Designing a minibinder against hypoxia-inducible factor-proline dioxygenase

The site on hypoxia-inducible factor-proline dioxygenase posed a problem of mixed chemistry. Its beta strands offered backbone groups for hydrogen bonding and a broad spread of aliphatic and aromatic side chains, with charged residues in and near the adjoining loops. A binder had to cover the nonpolar surface while leaving the polar groups with partners or with access to water.

Target sequence: MVACYPGKGAGYVRHVDNPNGDGRCITCIYYLNKNWDVKTQGGVLQIFPEGKNVVANIEPLFDRLLIFWSDRRNPHEVKPAYATRYAITVWYFDAKERAEAKEKYRLGELMPNTHTHTHTHTHTHTHTHTHTHTHTHTHTHTHHLC

Starting minibinder, 68 residues: QSPDFLVFNLGDGLIFVLPDPTEEQMEQVFEEMVKERERFDERTNDDLKRFFRALYKAVRAFRRLLEQ

Here is the predicted structure of the unmutated complex.
Amino acid sequence: MVACYPGKGAGYVRHVDNPNGDGRCITCIYYLNKNWDVKTQGGVLQIFPEGKNVVANIEPLFDRLLIFWSDRRNPHEVKPAYATRYAITVWYFDAKERAEAKEKYRLGELMPNTHTHTHTHTHTHTHTHTHTHTHTHTHTHTHHLC
Amino acid sequence: QSPDFLVFNLGDGLIFVLPDPTEEQMEQVFEEMVKERERFDERTNDDLKRFFRALYKAVRAFRRLLEQ
Repeated sequence: MVACYPGKGAGYVRHVDNPNGDGRCITCIYYLNKNWDVKTQGGVLQIFPEGKNVVANIEPLFDRLLIFWSDRRNPHEVKPAYATRYAITVWYFDAKERAEAKEKYRLGELMPNTHTHTHTHTHTHTHTHTHTHTHTHTHTHTHHLC
Repeated sequence: QSPDFLVFNLGDGLIFVLPDPTEEQMEQVFEEMVKERERFDERTNDDLKRFFRALYKAVRAFRRLLEQ
């Protein structure tokens, strides 16, 4: 996935990539931003390792690769960015967990008396001086979790 | 500032930050993550090793494109 964050104070709220066993095991982010100055442009990724009293601060610098566990061990957020912020995200999937997640989704669709709701919505964001940003959110029980 | 990348070893909550990543660093990431694995078996270890090698090649290709 290629992500583009517009530079008008856009960020990403604190979240866990895989809180509920969707199969994502390892998160890899490659940053594309040449000459990024965190002091004026912001956009720091902060990771709050679960159960630890520390914060990892990762600047989105050109040619930087960030790798961490996708589950509840690593809640993280993107602080507001004041320039267009580009990143490529790749996930490694645990095959067993991914297969289990797909089966749970399939069974939810085949049992119409369940209260499980799944919907997908896509947001496309276009700014005057920034790039289009697209989000896809899928929920198996309720509204999306970001 | 040595080594060329940062490892935040917070128990089983490993975080790797790699400025200017190399193939050797990707192998080191693989080795450290295998040590902390909960559900990895021998087949998964081989697959993960191939994943990190492919990731490195993709990163090099993107860097090359962006430098043009």

All structures and outcomes described here were computed predictions, and none was tested in the laboratory.

In the starting design, the binder's second strand paired with the target backbone at L65 and I67, and its two helices covered neighbouring side chains. Each candidate was made from the reference, meaning the best design up to that point, and was compared with it. Edits always refer to binder positions.

1. The edits L18I, P19N and L48R were predicted to diminish binding. On the binder's second strand, I18 kept the backbone hydrogen bond to target L65 but no longer packed against it, while N19 gained a hydrogen bond to target R64. In the second helix, L48 had rested on target I26 and Y92, and arginine exchanged the I26 contact for one with W69. The new polar bond probably did not repay the lost nonpolar packing, and the starting design remained the reference.

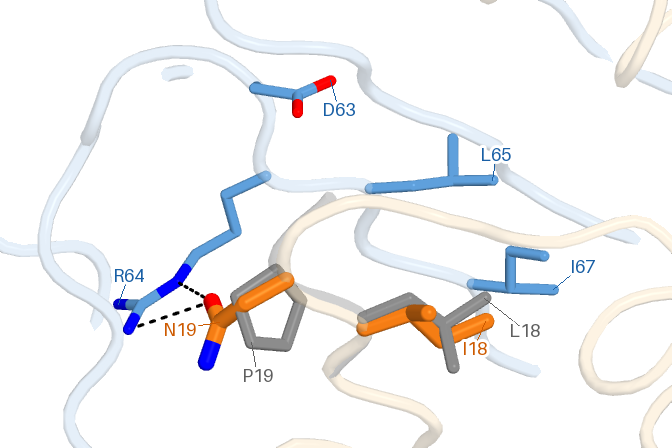
L18I and P19N beside target D63, R64, L65 and I67, with old side chains in gray, new ones in orange and target residues in blue. Each close-up shows one of several predicted models, with close polar atoms joined by dashes; some don't hold up in repeat predictions, and the text doesn't count them.

2. With F16V, F40I, L48M and R63Y, the modelled interaction became much weaker. In the reference, binder F16 lay against target I67, F40 against target C25 and L48 against target I26 and Y92, while R63 formed a salt bridge with target D63. The candidate could not be placed reliably, so its contacts were unknown. Removing two aromatic rings and a charge pair together was a plausible cause.

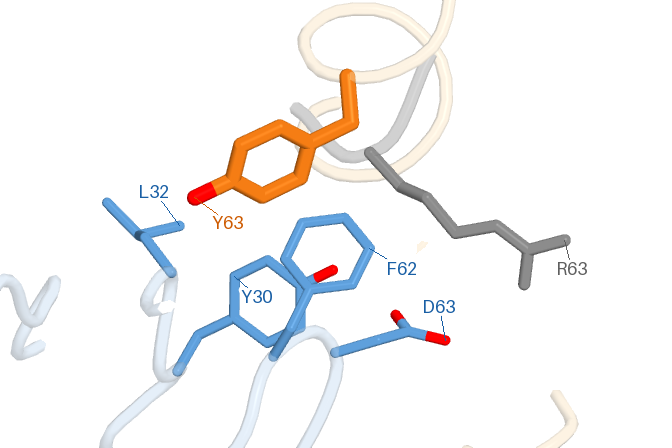
R63Y, overlaid on the earlier design's pose, near target Y30, L32, F62 and D63.

3. Combining F51W, V59F and R63H in the second helix sharply diminished predicted binding. W51 still met target V90, W91 and Y92, but touched I26 in place of C28. F59 added target C28 to the valine's partners, Y30 and L65. H63 made a hydrogen bond to target D63 where arginine had made a salt bridge. Binder L55 also lost target L65, suggesting that the larger rings changed how the helix sat.

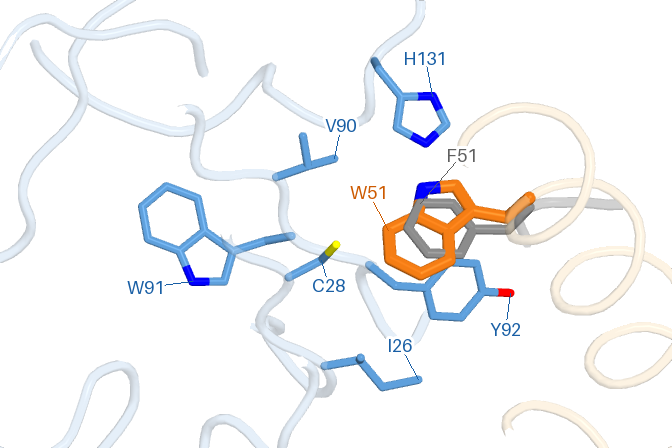
F51W among target I26, C28, V90, W91 and Y92.

4. L14V and M26L left predicted binding essentially unchanged. Position 14, on the second strand, only grazed the target around W69 with either side chain. In the first helix, L26 kept the methionine's contact with target L65 and gave up the one with I67. These conservative edits appeared to be tolerated, but they were not carried forward.

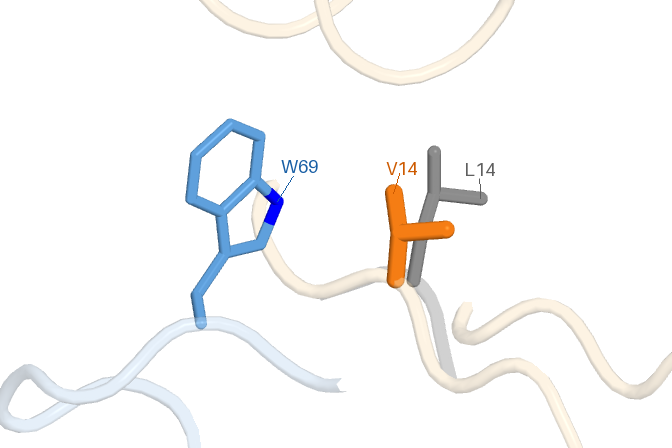
L14V next to target W69.

5. The candidate carrying P21H, V29Y and E67L had a far weaker modelled interaction. The binder's loop residue P21 had fitted against target D63 and L65, and V29 in the first helix against target I67. Neither replacement held a lasting contact, whereas binder L67 still touched target F62 as the glutamate had. The bulkier rings may have been unable to occupy spaces that suited proline and valine.

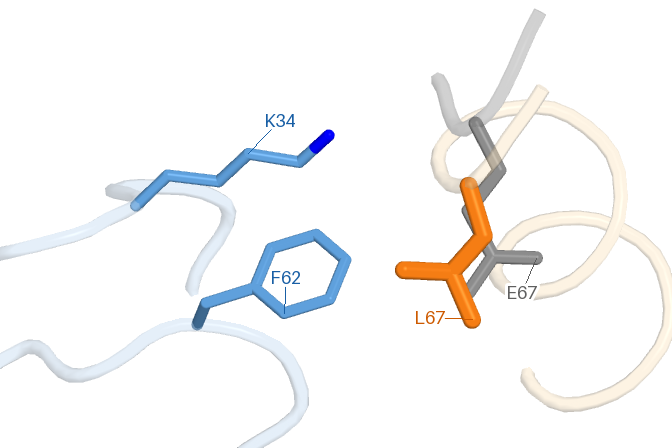
E67L near target K34 and F62.

6. L18V, E38Q, F51Q and F52L were predicted to diminish binding severely. No dependable arrangement of the complex emerged, leaving only the old contacts to interpret. Binder F51 had covered target C28, V90, W91 and Y92, while L18 and F52 had touched target L65 and I67, respectively. Binder E38 had no regular partner. A polar glutamine was probably a poor match for the patch beneath F51, although the two smaller nonpolar side chains could also have contributed.

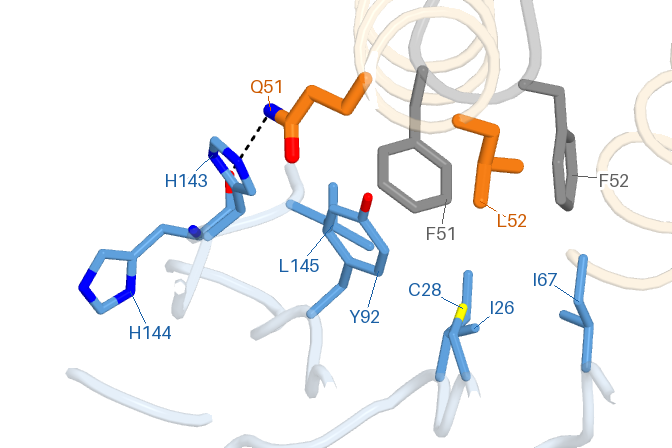
F51Q and F52L with target residues including I26, C28, I67 and Y92.

7. The pair L10D and D12N was predicted to boost binding. In the loop between the binder's strands, L10 had touched target P49, K52 and V54. Aspartate kept only K52, but formed a salt bridge with it. N12 stayed against target R73 without the earlier backbone hydrogen bonds to W69 and R73. Pairing with the lysine may have been worth more than the leucine's packing, though neither edit was tested alone. This candidate became the reference.

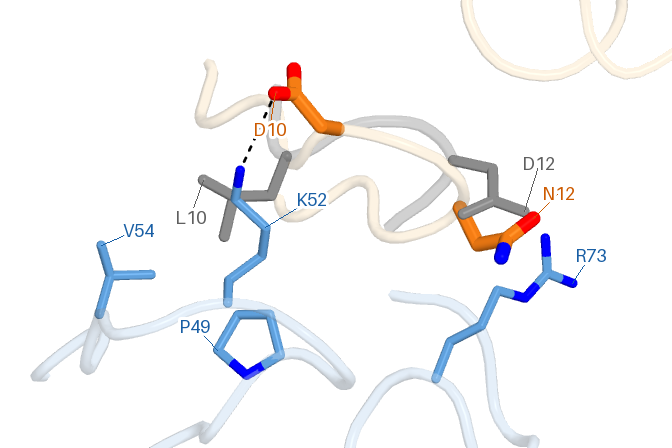
L10D and D12N beside target P49, K52, V54 and R73.

8. After V29A and E36S, both in the first helix, the modelled interaction was weaker. Binder V29 had packed against target I67, and E36 had lain on target W69 while forming a salt bridge with R73. Alanine and serine scarcely reached I67 and W69, and the salt bridge disappeared. The shorter side chains seemed unable to span the gap between helix and target.

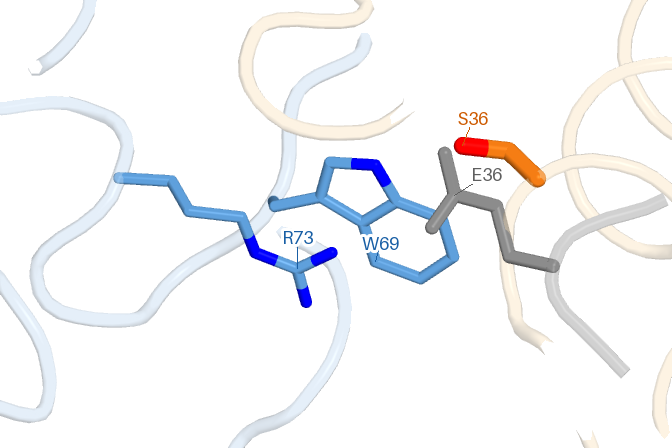
E36S near target W69 and R73.

9. M33F, F40Y and A58L made no appreciable difference to predicted binding. In the first helix, F33 added target F68 to the methionine's partners, I26, I67 and W69. In the second, L58 reached target I88, which alanine had not. However, the loop residue Y40 lost the phenylalanine's contacts with target C25 and W69. Gains and losses may have cancelled, and the reference was retained.

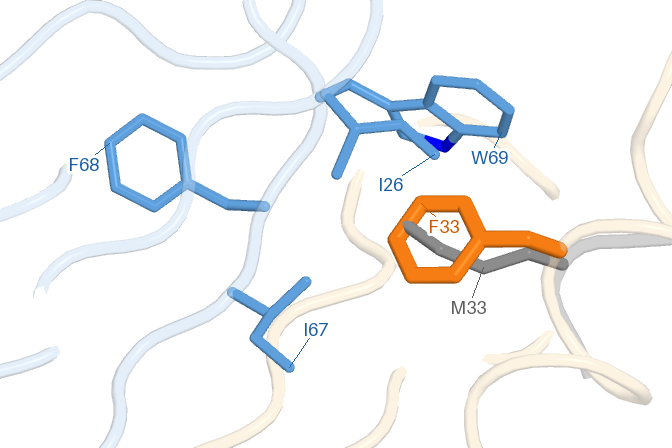
M33F among target I26, I67, F68 and W69.

10. With V17A, D20R and M33F, the modelled interaction grew stronger. Binder D20, just beyond the second strand, had placed a negative charge close to target D63. Arginine preserved the backbone hydrogen bond there and replaced the repulsion with a salt bridge. A17 kept target I58 but lost R64, and F33 again reached target F68. Because M33F had also appeared in the neutral candidate 9, the charge reversal was the likeliest explanation, though it was not isolated. All three edits entered the reference.

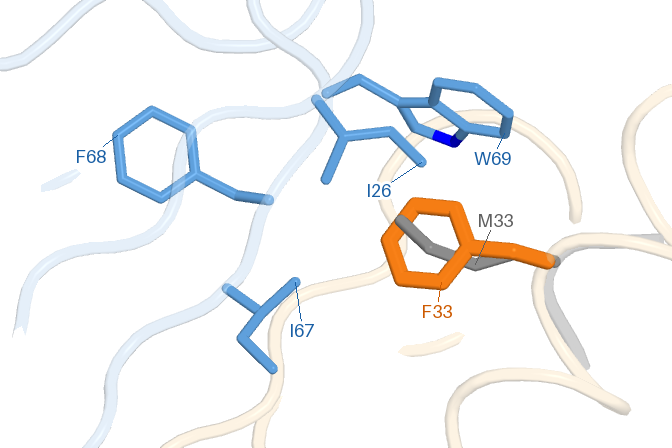
M33F shown against target I26, I67, F68 and W69.

11. Predicted binding fell steeply with F33M and V59D. The candidate had no trustworthy placement on the target. Methionine at binder position 33 had been compatible with the interface in earlier references, so suspicion fell mainly on V59D. That second-helix valine had packed against target Y30 and L65, where a carboxylate would probably have had to shed water without gaining a positive partner.

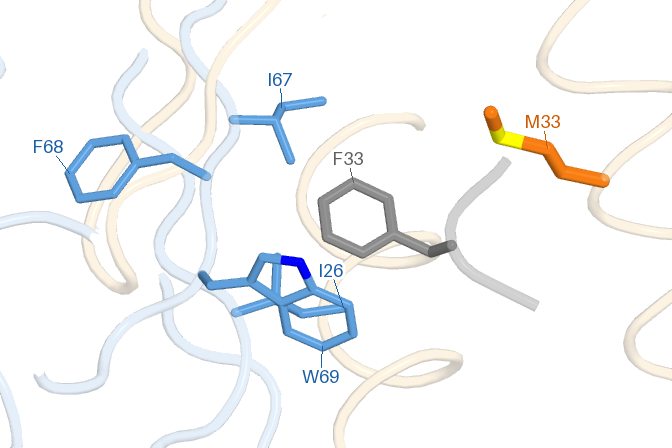
F33M, overlaid on the earlier design's pose, with target I26, I67, F68 and W69.

12. F16M, F52M, R63N and E67Q greatly weakened the modelled interaction. In the reference, binder F16 shared a backbone hydrogen bond with target I67, and F52 packed against the same residue. Binder R63 paired with target D63, and E67 touched target F62. The new geometry was too uncertain to read. Exchanging rigid rings for flexible methionines while removing a salt bridge may have outweighed any relief of the repulsion between binder E67 and target D63.

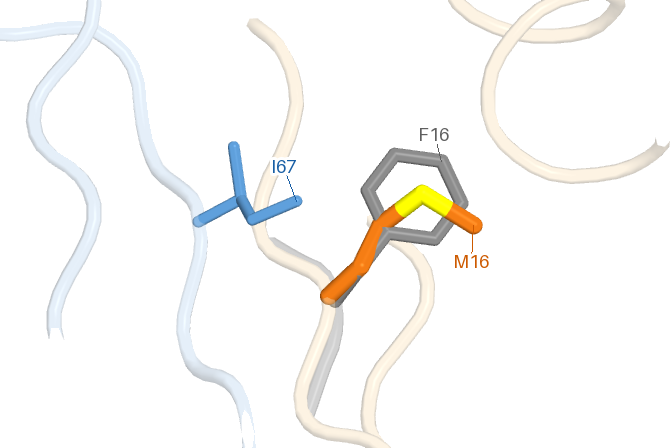
F16M beside target I67.

13. The combination of I15V, L18W and R20W was predicted to diminish binding markedly. V15 lost the isoleucine's packing against target I47. W18 no longer made the backbone hydrogen bond to target L65, and W20 lost both the backbone bond and the salt bridge to target D63. The two bulky indoles probably pried this end of the strand away, illustrating how side-chain edits can disrupt main-chain bonds.

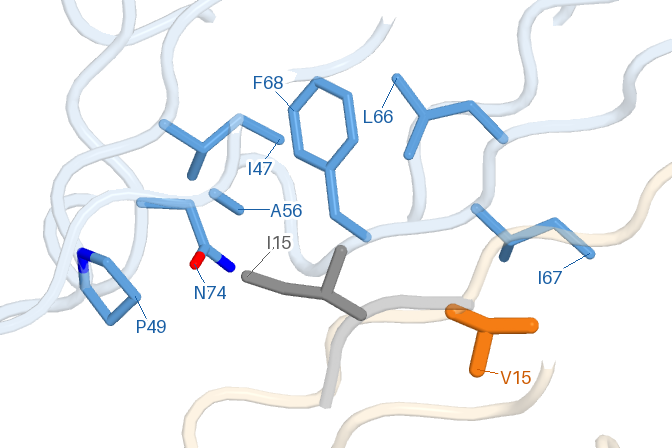
I15V with target residues including I47, L66, I67 and F68.

14. A much weaker modelled interaction followed E36M, R63F and E67M. The complex was too poorly defined to assign new contacts. Binder E36 had only brushed target W69 in this reference, whereas R63 and E67 had held the end of the second helix against target D63 and F62. As in candidates 2, 3 and 12, replacing R63 accompanied a large predicted loss. This pointed to its salt bridge, although other edits were present each time.

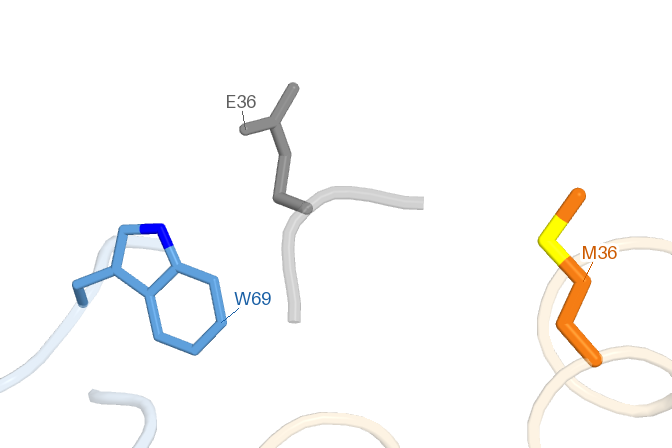
E36M, overlaid on the earlier design's pose, next to target W69.

15. Together, G13N, F40Y, D47R and K49R boosted predicted binding. G13, on the second strand, had made little contact, but asparagine formed hydrogen bonds to target N74 and the backbone of R73. In the second helix, R47 kept the aspartate's packing and hydrogen bond with target Y92 and added a bond to the backbone of target F93. Neither Y40 nor R49 engaged the target consistently, so the gain probably came from positions 13 and 47. All four edits were carried forward.

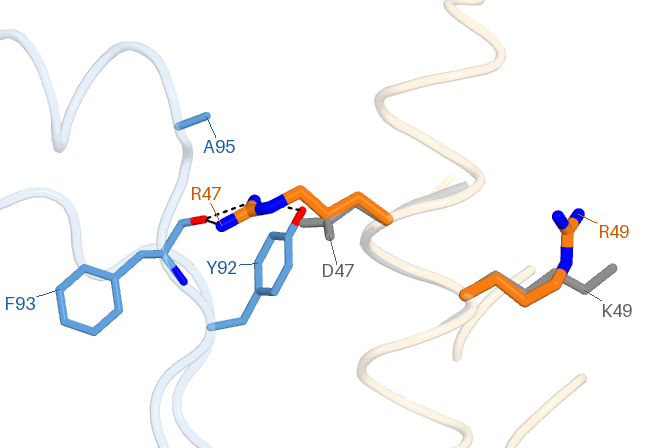
D47R and K49R near target Y92, F93 and A95.

16. D10Y and R47H were predicted to diminish binding. Y10 packed against target P49, K52 and V54, much as the original leucine had, and made a backbone hydrogen bond to K52, but the salt bridge was gone. H47 lost the hydrogen bonds to target Y92 and F93 and made only glancing contact. Broader packing in the loop apparently did not make up for these polar losses, and the reference stood.

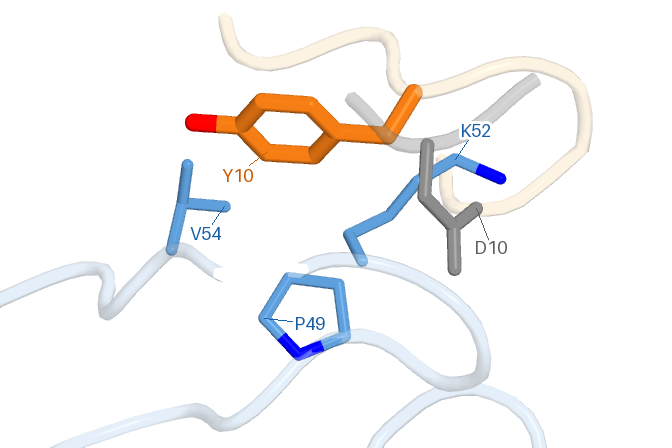
D10Y beside target P49, K52 and V54.

The best design overall was candidate 15, which carried L10D, D12N, G13N, V17A, D20R, M33F, F40Y, D47R and K49R. Its interface was modelled with confidence, and its predicted binding was far stronger than that of the starting design.

Final sequence: QSPDFLVFNDGNNLIFALPRPTEEQMEQVFEEFVKERERYDERTNDRLRRFFRALYKAVRAFRRLLEQ

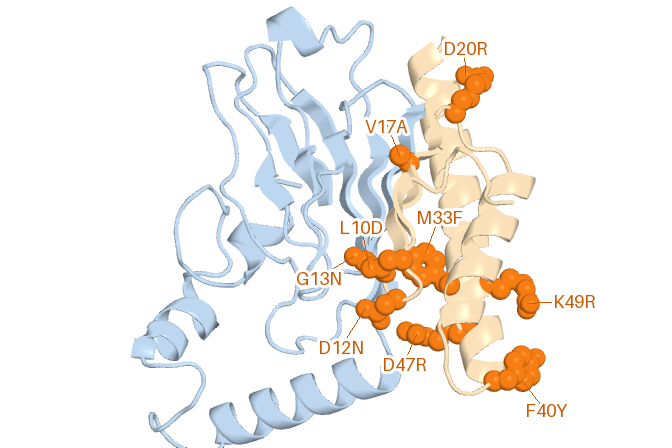
The whole final complex, with the target in pale blue, the binder in pale orange and the side chains that differ from the start as orange spheres.

The predictions favored a binder that preserved its strand pairing and its nonpolar face. Binder positions 16, 18 and 20 supplied backbone hydrogen bonds to target I67, L65 and D63, with I15 and P21 packing at either end. In the second helix, the favored side chains were phenylalanine at 51 and 52, leucine at 48 and 55, and a compact valine at 59. In the first, position 33 accepted methionine or phenylalanine over target I26, I67 and W69.

Around that core, the predictions favored matched polar partners: aspartate at binder position 10 for target K52, arginines at 20 and 63 for target D63, asparagine at 13 for target R73 and N74, and arginine at 47 for target Y92 and F93. Because edits always came in groups, these individual preferences remained inferences. The changes to avoid, on this evidence, were polar or charged side chains at binder positions 48, 51 and 59, larger rings at 18, 20, 21, 29, 51 and 59, shortening of 29 and 36 together, and loss of the arginine at 63.